# Shaping a helical minibinder against a tetratricopeptide repeat protein

The starting design is a 66-residue minibinder that lays its first and third helices against a tetratricopeptide repeat protein from Didymodactylos carnosus.

Target sequence: MLRQFECYLKAISIRETLESCDKLAIANDYNCIGWYYGLHKEYDLGIEYCTKSTDIFEKFSLTDEQERSYSSVLNSLGVIYDGIGNFEKAFDYCQKSMKILEKLSSNDDSANTYNYEIFANIHLYNGEQKLAVEFYKKSLNLFKITRSHDSLSRERVEKKLVNINSEQTNLKI

Starting binder sequence: SSQFDDARPAIDLLMELLQEFADGGTAEEFRDGIDRNRDRFDSAPENAQNFVEHLKEYVVEADAAR

Structure prediction before any mutation:
Amino acid sequence: MLRQFECYLKAISIRETLESCDKLAIANDYNCIGWYYGLHKEYDLGIEYCTKSTDIFEKFSLTDEQERSYSSVLNSLGVIYDGIGNFEKAFDYCQKSMKILEKLSSNDDSANTYNYEIFANIHLYNGEQKLAVEFYKKSLNLFKITRSHDSLSRERVEKKLVNINSEQTNLKI
Amino acid sequence: SSQFDDARPAIDLLMELLQEFADGGTAEEFRDGIDRNRDRFDSAPENAQNFVEHLKEYVVEADAAR
């Protein structure tokens, strides 16, 4: 597993040294690398590579598609900080991602399904069940609108809503 | 559960396909392996799907270079 990933890392390192390299394409590679480290709970490396990506995006005037890529890296950081349990930073990065999508008149972008889920998780952690339910429902509505193929994330959010509603019913005693 | 937990089976399969390429497989064989497992990759979180597409492009470039 890690050996073949190292080959990918070497290829990116070589591309970065080329005078003709597309810096914004490298920024997308760094996002993938950072997210992969986050998946393996190597959170410090995940943040390092996602930050390499945001540093590149922040140096250029971006097209709309490149702004969407930048918003995706901000979401990746939000997911990583949520995994760490640093909910203040998780919230901040997801909010930045959403603001970019709002500027692009893309509030219905599928990336917001993940941003809304993270907001809901944070509210639930803070004991704010009503707000958590609101944001889980916003996430599910976006899965419907965007026709996202990510059925596993949709099912995950559905389960979280069912669990909250079941707990509310049981607590009426 | 998290986005990472949901993505792990798809990423494990992706890394297995990348290993077969590193062991001498072709870019076409890598793409065919992804296509045979399209339902698993398509149901995975969007970041995992983006990683799949990024590695498809990498493998094409790497195969041409060797």
């Amino acid at each position: 597993m890690l050996r073949q990933f190292e080959c990918y890392l070497k290829a990116i390192s070589i591309r970065e040294t080329l005078e003709s390299c597309d810096k914004l394409a490298i920024a997308n590679d760094y996002n993938c690398i950072g997210w992969y480290y986050g998946l393996h709970k190597e959170y410090d490396l995940g943040i390092e590579y996602c930050t390499k990506s945001t540093d590149i995006f922040e140096k250029f005037s971006l097209t709309d598609e490149q702004e969407r890529s930048y918003s995706s890296v901000l979401n990746s950081l939000g997911v990583i900080y949520d995994g760490i349990g640093n909910f203040e930073k998780a919230f901040d990065y997801c909010q930045k991602s959403m603001k970019i999508l709002e500027k692009l008149s893309s509030n219905d972008d599928s990336a917001n399904t993940y941003n809304y889920e993270i907001f809901a998780n944070i509210h639930l952690y803070n004991g704010e069940q009503k707000l958590a339910v609101e944001f889980y429902k916003k996430s599910l509505n976006l899965f419907k609108i965007t026709r996202s193929h990510d059925s596993l994330s949709r099912e995950r959010v559905e389960k979280k809503l069912v669990n909250i509603n079941s707990e509310q019913t049981n607590l009426k005693i | 559960s998290s986005q990472f937990d949901d993505a792990r089976p798809a990423i494990d399969l992706l890394m297995e396909l990348l290993q077969e390429f590193a062991d001498g497989g072709t870019a076409e064989e890598f793409r065919d392996g992804i296509d045979r497992n399209r339902d698993r990759f398509d149901s995975a979180p969007e970041n995992a799907q983006n990683f799949v597409e990024h590695l498809k492009e990498y493998v094409v470039e790497a195969d041409a270079a060797r």

On binder helix 1, F4 rests among the target's W35, G38, L39, V79 and I80, with A7 and I11 also lying against target W35. Binder helix 3 meets the same tryptophan through N47 and A48, then continues past the target's C32 and Y8 through F51, H54, L55 and Y58.

All structures and effects described here are computed, with predicted models assessed at the binding interface, and none is measured. Each mutant carries one or two binder replacements and is compared with the incumbent, the best design up to that point.

## Around target W35

The mutant A48K has a much lower predicted affinity than the starting design. Binder A48 holds its methyl group against target W35, whereas the lysine mutant has no reliable bound model. A plausible inference is that helix 3 passes too close to the ring to admit a long, charged side chain.

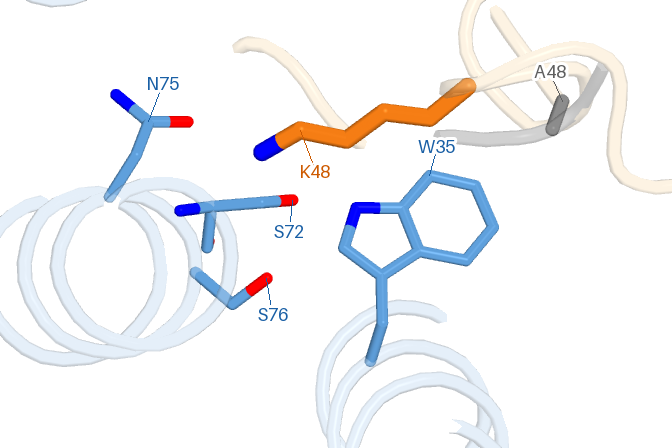
A48K laid onto the earlier design's pose near target W35, S72, N75 and S76, with the old side chain gray, the new one orange and target residues blue. Throughout, dashed lines are the polar contacts of just the one model drawn; the text counts only contacts that most of the models share.

With R8I and N47Y together, predicted affinity again falls steeply. Binder R8 leans on target L39 and hydrogen bonds to its backbone, while binder N47 touches target W35. Isoleucine cannot make that bond, and tyrosine may crowd the tryptophan. The mutant's placement is uncertain, and either replacement could be responsible.

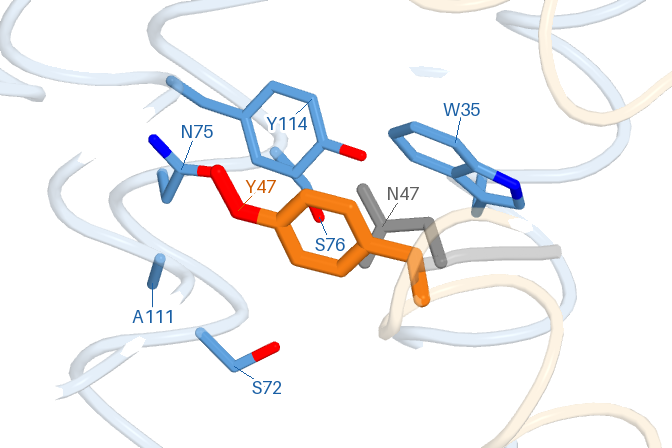
N47Y with target W35, S72, N75 and S76.

F4A lowers predicted affinity. Where the phenyl ring fills a largely nonpolar patch, alanine only grazes target L39. Binder Q3 trades its hydrogen bond to target W35 for bonds to target E117 and the Y114 backbone, and binder M15 and F51 lose touch with target M1 and F5, respectively. The new polar contacts apparently do not repay the lost packing.

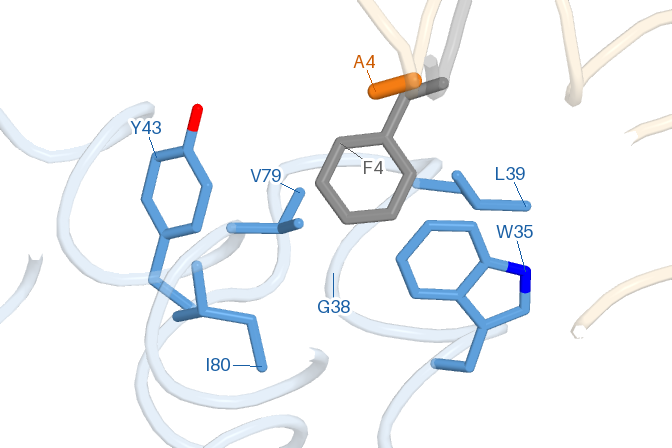
F4A with target W35, G38, L39, V79 and I80.

Combining A7P with E61K gives a far lower predicted affinity, and no dependable docked structure. Binder A7 sits against target W35, while E61, on helix 3, has no persistent partner. Proline lacks the backbone NH used in helical hydrogen bonding and could distort helix 1, but its effect cannot be separated from the charge reversal.

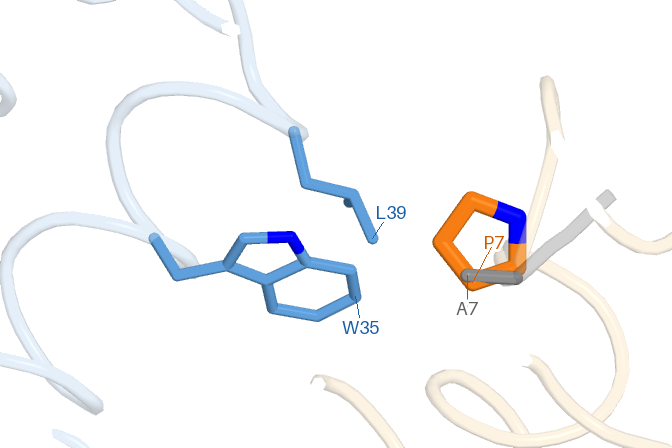
A7P laid onto the earlier design's pose beside target W35 and L39.

## Helix 3 and the amino terminus

Predicted affinity is lower for L55E. Binder L55 makes a nonpolar contact with target Y8. Glutamate keeps that contact and adds a hydrogen bond to the tyrosine, but brings its negative charge close to target D29. Binder A22 reaches target C7, while Q3, M15 and L18 each give up a contact. Repulsion and the cost of shedding water from a carboxylate may outweigh the new bond.

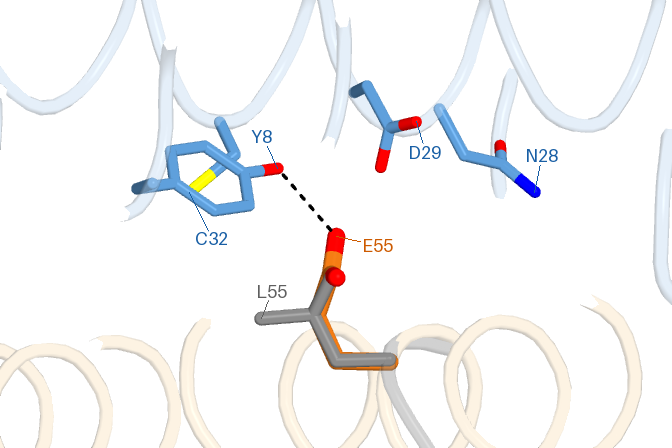
L55E near target Y8 and D29, with the old binder laid onto the new pose.

The double mutant F4M and Q49Y also has a lower predicted affinity. Methionine retains most of the phenylalanine's neighbors but falls short of target I80. Neither glutamine nor tyrosine at binder position 49 steadily engages the target. A flexible chain may fill the patch less well than a ring, although Q49Y could also contribute.

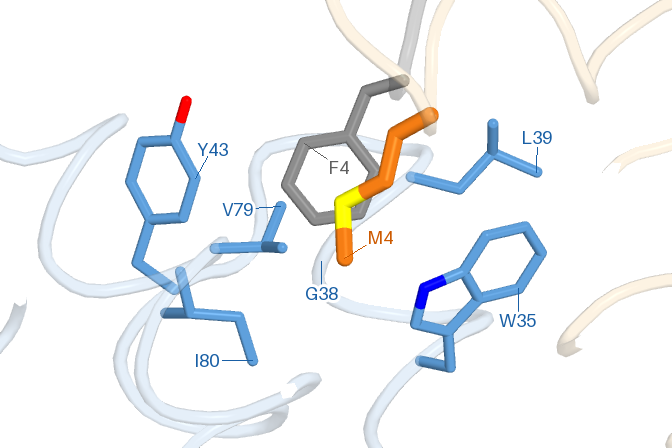
F4M with target W35, G38, L39, V79 and I80.

S2R brings predicted affinity down. Binder S2, at the beginning of helix 1, only brushes target R156, and the mutant cannot be placed with confidence. Repulsion between the two arginines is a possible cause.

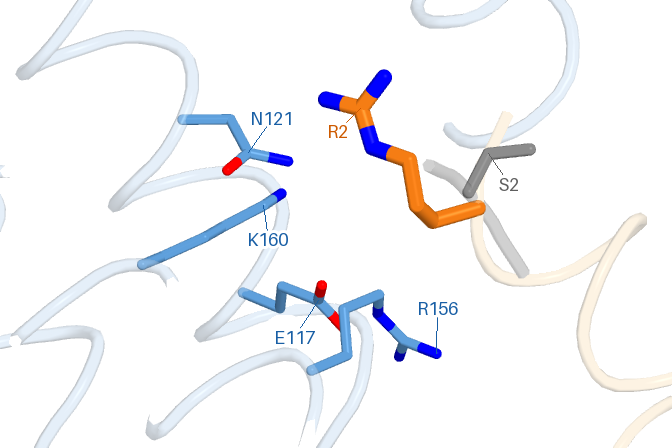
S2R with target E117, R156 and K160.

Pairing Q3I with A44F leaves predicted affinity far below the incumbent's. Binder Q3 hydrogen bonds to target W35 and lies against V79, whereas A44 occupies a loop with no lasting target contact. Isoleucine forfeits the hydrogen bond, but with no trustworthy model of the complex, the added phenyl ring cannot be excluded as the cause.

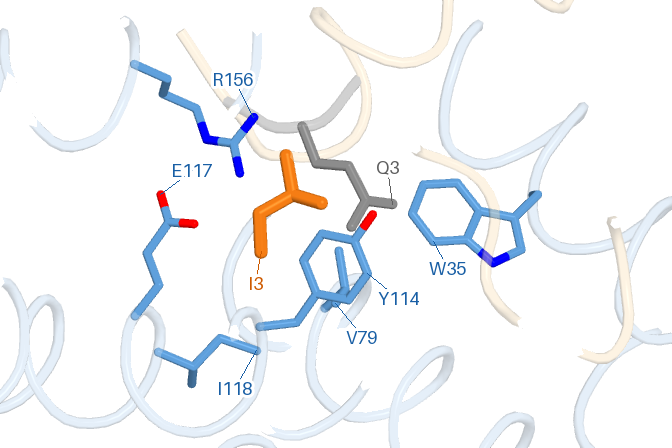
Q3I with target W35, V79 and Y114.

For N50W with E61D, predicted affinity is much lower. Binder N50 just skims target C32, and E61 has no regular partner. Tryptophan adds considerable bulk, and aspartate suits a helix less well than glutamate. The binding geometry is unresolved, however, and the old contacts do not explain so large a loss.

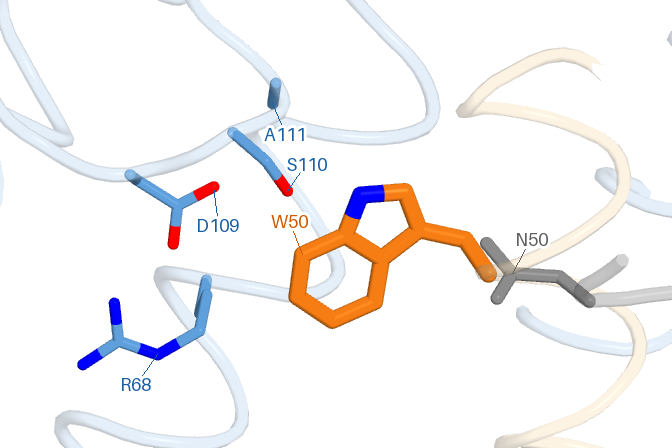
N50W with target R68, D109, S110 and A111.

A large drop in predicted affinity follows D23Y with Y58E. Binder D23 makes no consistent target contact, but Y58 covers the target's Y8 and A11. Exchanging that aromatic surface for a carboxylate is the likelier cause, though it is not isolated and the mutant settles into no convincing pose.

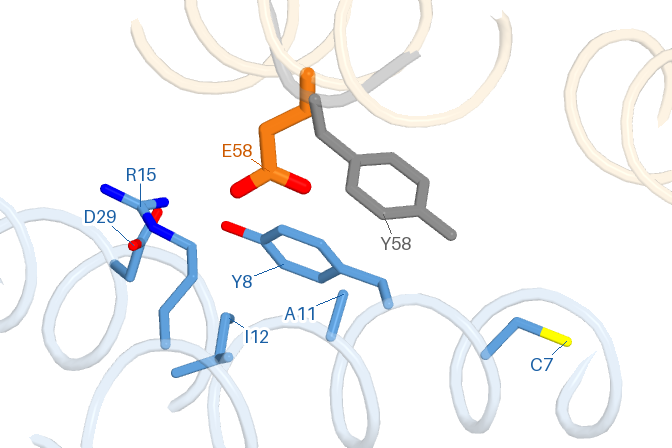
Y58E laid onto the earlier design's pose near target Y8, A11 and R15.

## The nonpolar patch and its surroundings

F4Y together with F51M reduces predicted affinity. Binder F4 occupies the patch by target L39 and V79, and binder F51 lies among the target's F5, C32 and Y36. One replacement adds a hydroxyl in mostly nonpolar surroundings, and the other removes a ring from aromatic neighbors. Either might be costly, and the model is too uncertain to give new contacts.

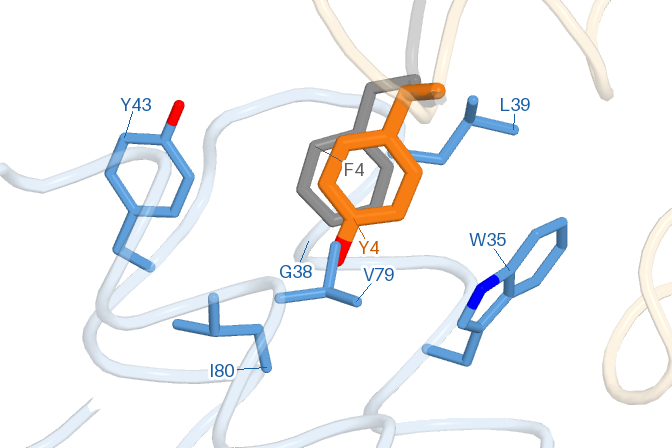
F4Y with target W35, L39, V79 and I80.

Predicted affinity declines with S1Y. At the binder's terminus, tyrosine touches target R156 just as serine does, so its ring finds no additional partner. Meanwhile, binder Q3 loses its bond to target W35, and binder M15 parts from target M1. This suggests a shift of helix 1, which the local contacts do not explain.

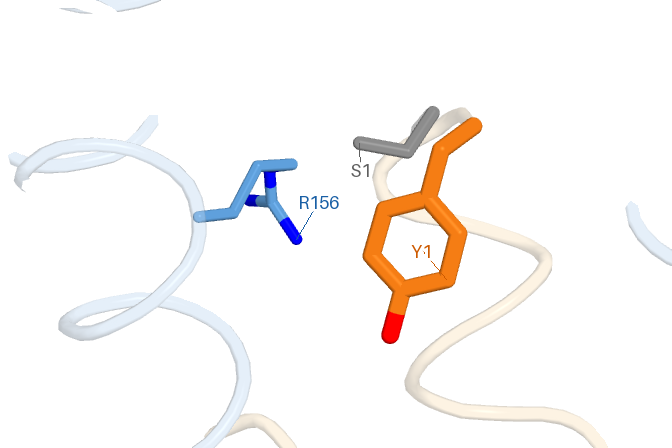
S1Y beside target R156.

The F4E mutant is predicted to have far lower affinity, and has no credible bound arrangement. The target residues that F4 packs against offer no positive charge to balance a carboxylate. Glutamate would thus lose the ring's packing and pay to leave water, which may explain why it fares worse than alanine.

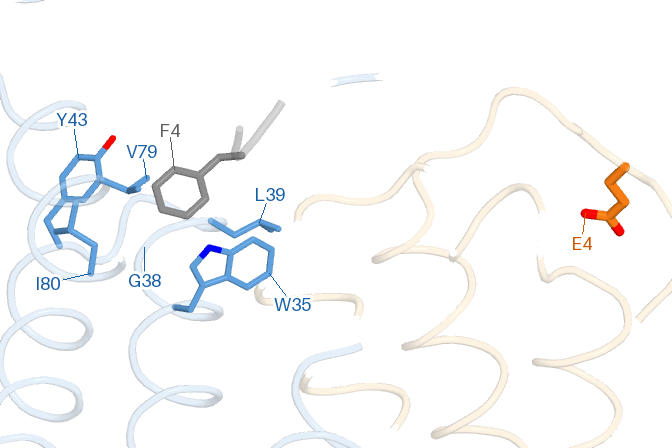
F4E laid onto the earlier design's pose among target W35, L39, V79 and I80.

## The target face from S76 to D29

N47Q raises predicted affinity, and this mutant becomes the incumbent. Like asparagine, glutamine lies against target W35, but it also hydrogen bonds to the target's S72, N75 and S76, including the S72 backbone. One extra methylene seems to bring the amide within reach of this polar cluster. Elsewhere, binder S2 gains a bond to target E117 and packs on R156, while binder D6 meets target Y114.

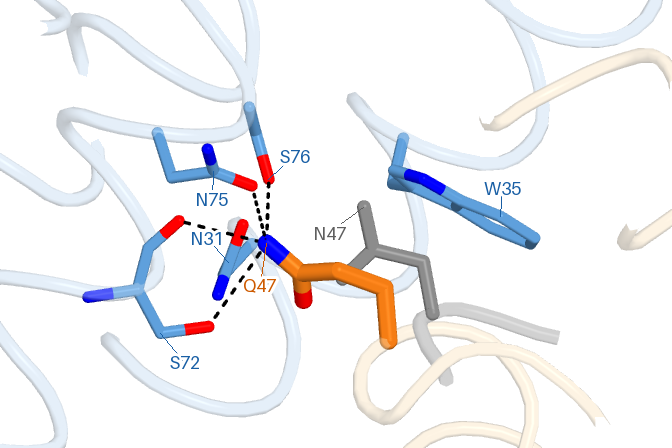
N47Q with target W35, S72, N75 and S76.

Adding N50L to the new incumbent makes predicted affinity much lower. Binder N50 lightly touches target C32 and S72, and leucine keeps only the faint contact with C32. Binder S2 loses target E117 and R156, and binder Q3 loses a hydrogen bond to target N75. The leucine appears to gain no useful packing while the distant end of helix 1 loosens.

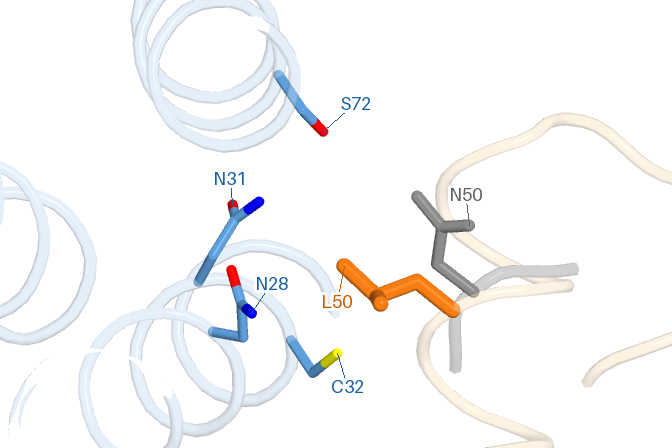
N50L with target N28, C32 and S72.

When N50L is combined with H54R, predicted affinity is far higher than for the N47Q incumbent, and both replacements are carried forward. Binder H54 packs against target N28, D29 and C32 and hydrogen bonds to D29. Arginine instead forms a salt bridge with D29, despite lying near the positive target R15. Binder L50 now rests on target N28 and C32, binder F51 reaches target Y8, and binder E46 bonds to target S72.

Only H54R distinguishes this mutant from the preceding one, so it accounts for the reversal. It may both supply a charge pair and leave the leucine the surface that histidine covered. Since H54R is not tested alone, whether L50 helps or is merely tolerated remains open.

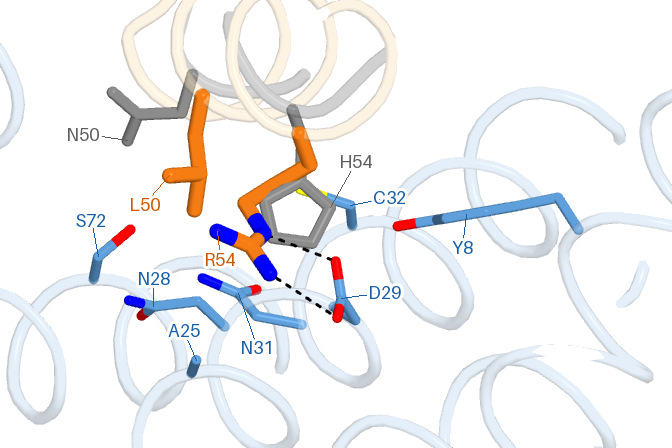
H54R and N50L with target N28, D29 and C32.

## Along target Y36 and L39

Against this incumbent, A44K with F51W gives sharply lower predicted affinity. Binder position 44 exchanges a glancing contact with target R147 for one with target D150. Tryptophan at binder position 51 retains the target's F5, Y8, C32 and Y36 and adds a hydrogen bond to the C32 backbone. Binder Q3 and Q47 gain bonds to target E117 and S72, respectively, but binder S2 loses its partners and Q3 releases target W35. The larger ring may displace the binder, although the lysine could share the blame.

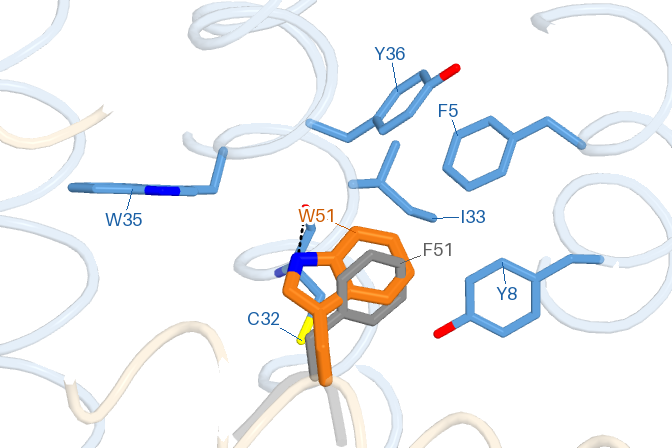
F51W with target F5, Y8, C32 and Y36.

Predicted affinity is also far lower for M15D with E61A. Binder M15 packs against target M1 and Y36, whereas aspartate offers only a hydrogen bond to Y36. Binder E61 forms a salt bridge with target R15 in the incumbent, and alanine removes it. A new bond from binder S2 to target R156 seems poor compensation, but the two losses cannot be weighed separately.

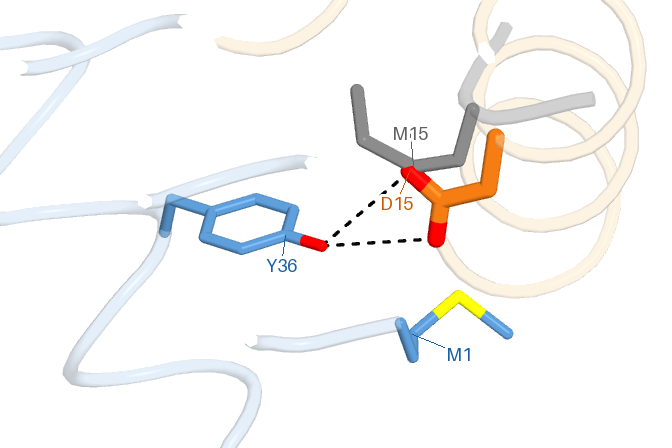
M15D with target M1 and Y36.

F4K greatly lowers predicted affinity. The incumbent's F4 lies against target W35, G38, L39 and V79, while lysine keeps no stable target contact. Binder E46 also loses its bond to target S72. Taken with F4E, this suggests that the patch accommodates neither sign of charge.

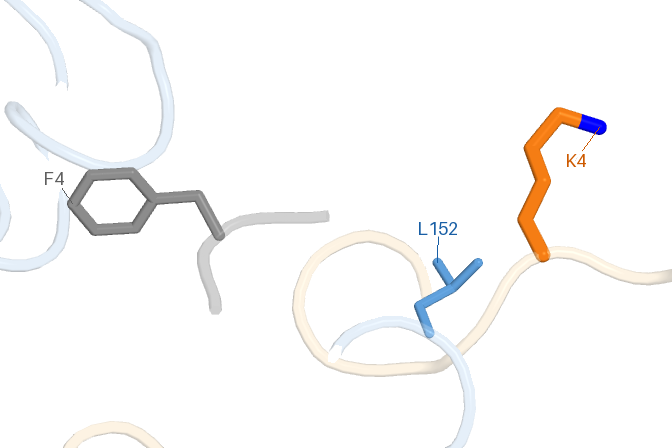
F4K with target L152, with the old binder laid onto the new pose.

## What the target asks of a binder

The best design carries N47Q, N50L and H54R. Its predicted affinity is far higher than the starting design's, and its interface is modelled with confidence.

Final binder sequence: SSQFDDARPAIDLLMELLQEFADGGTAEEFRDGIDRNRDRFDSAPEQAQLFVERLKEYVVEADAAR

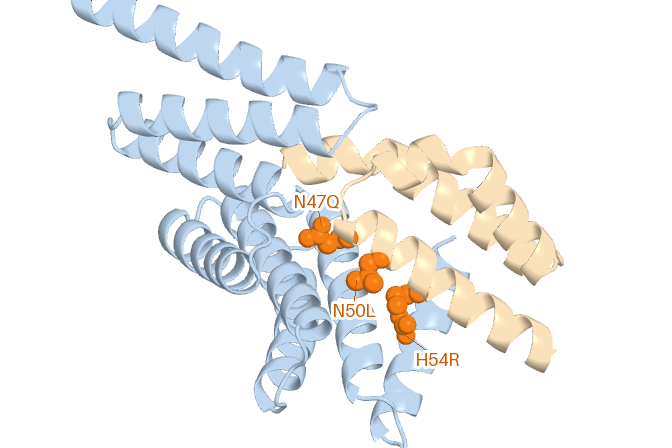
The whole final complex, with the target pale blue, the binder pale orange and side chains that differ from the start as orange spheres.

The predictions favor a nonpolar center built around target W35. Phenylalanine at binder position 4 fills the adjacent patch, and every mutant that changes it has lower predicted affinity. Alanine suits binder position 48, and leucine suits position 55 against target Y8. Binder A7, M15, F51 and Y58 extend the packing, though the case for keeping them rests on double mutants.

Beside this center, the predictions favor polar side chains with enough reach: glutamine at binder position 47 for the target's S72, N75 and S76, and arginine at position 54 for target D29. Leucine at binder position 50 is supported only alongside that arginine. The modelled bonds from binder Q3 and R8, and the salt bridges from binder D6 and E61 to target R156 and R15, appear worth preserving.

The models argue against charge at binder position 4, lysine at 48, glutamate at 55, and tyrosine at 1 or arginine at 2 near target R156. They also give reason to avoid trading nonpolar packing for an isolated hydrogen bond.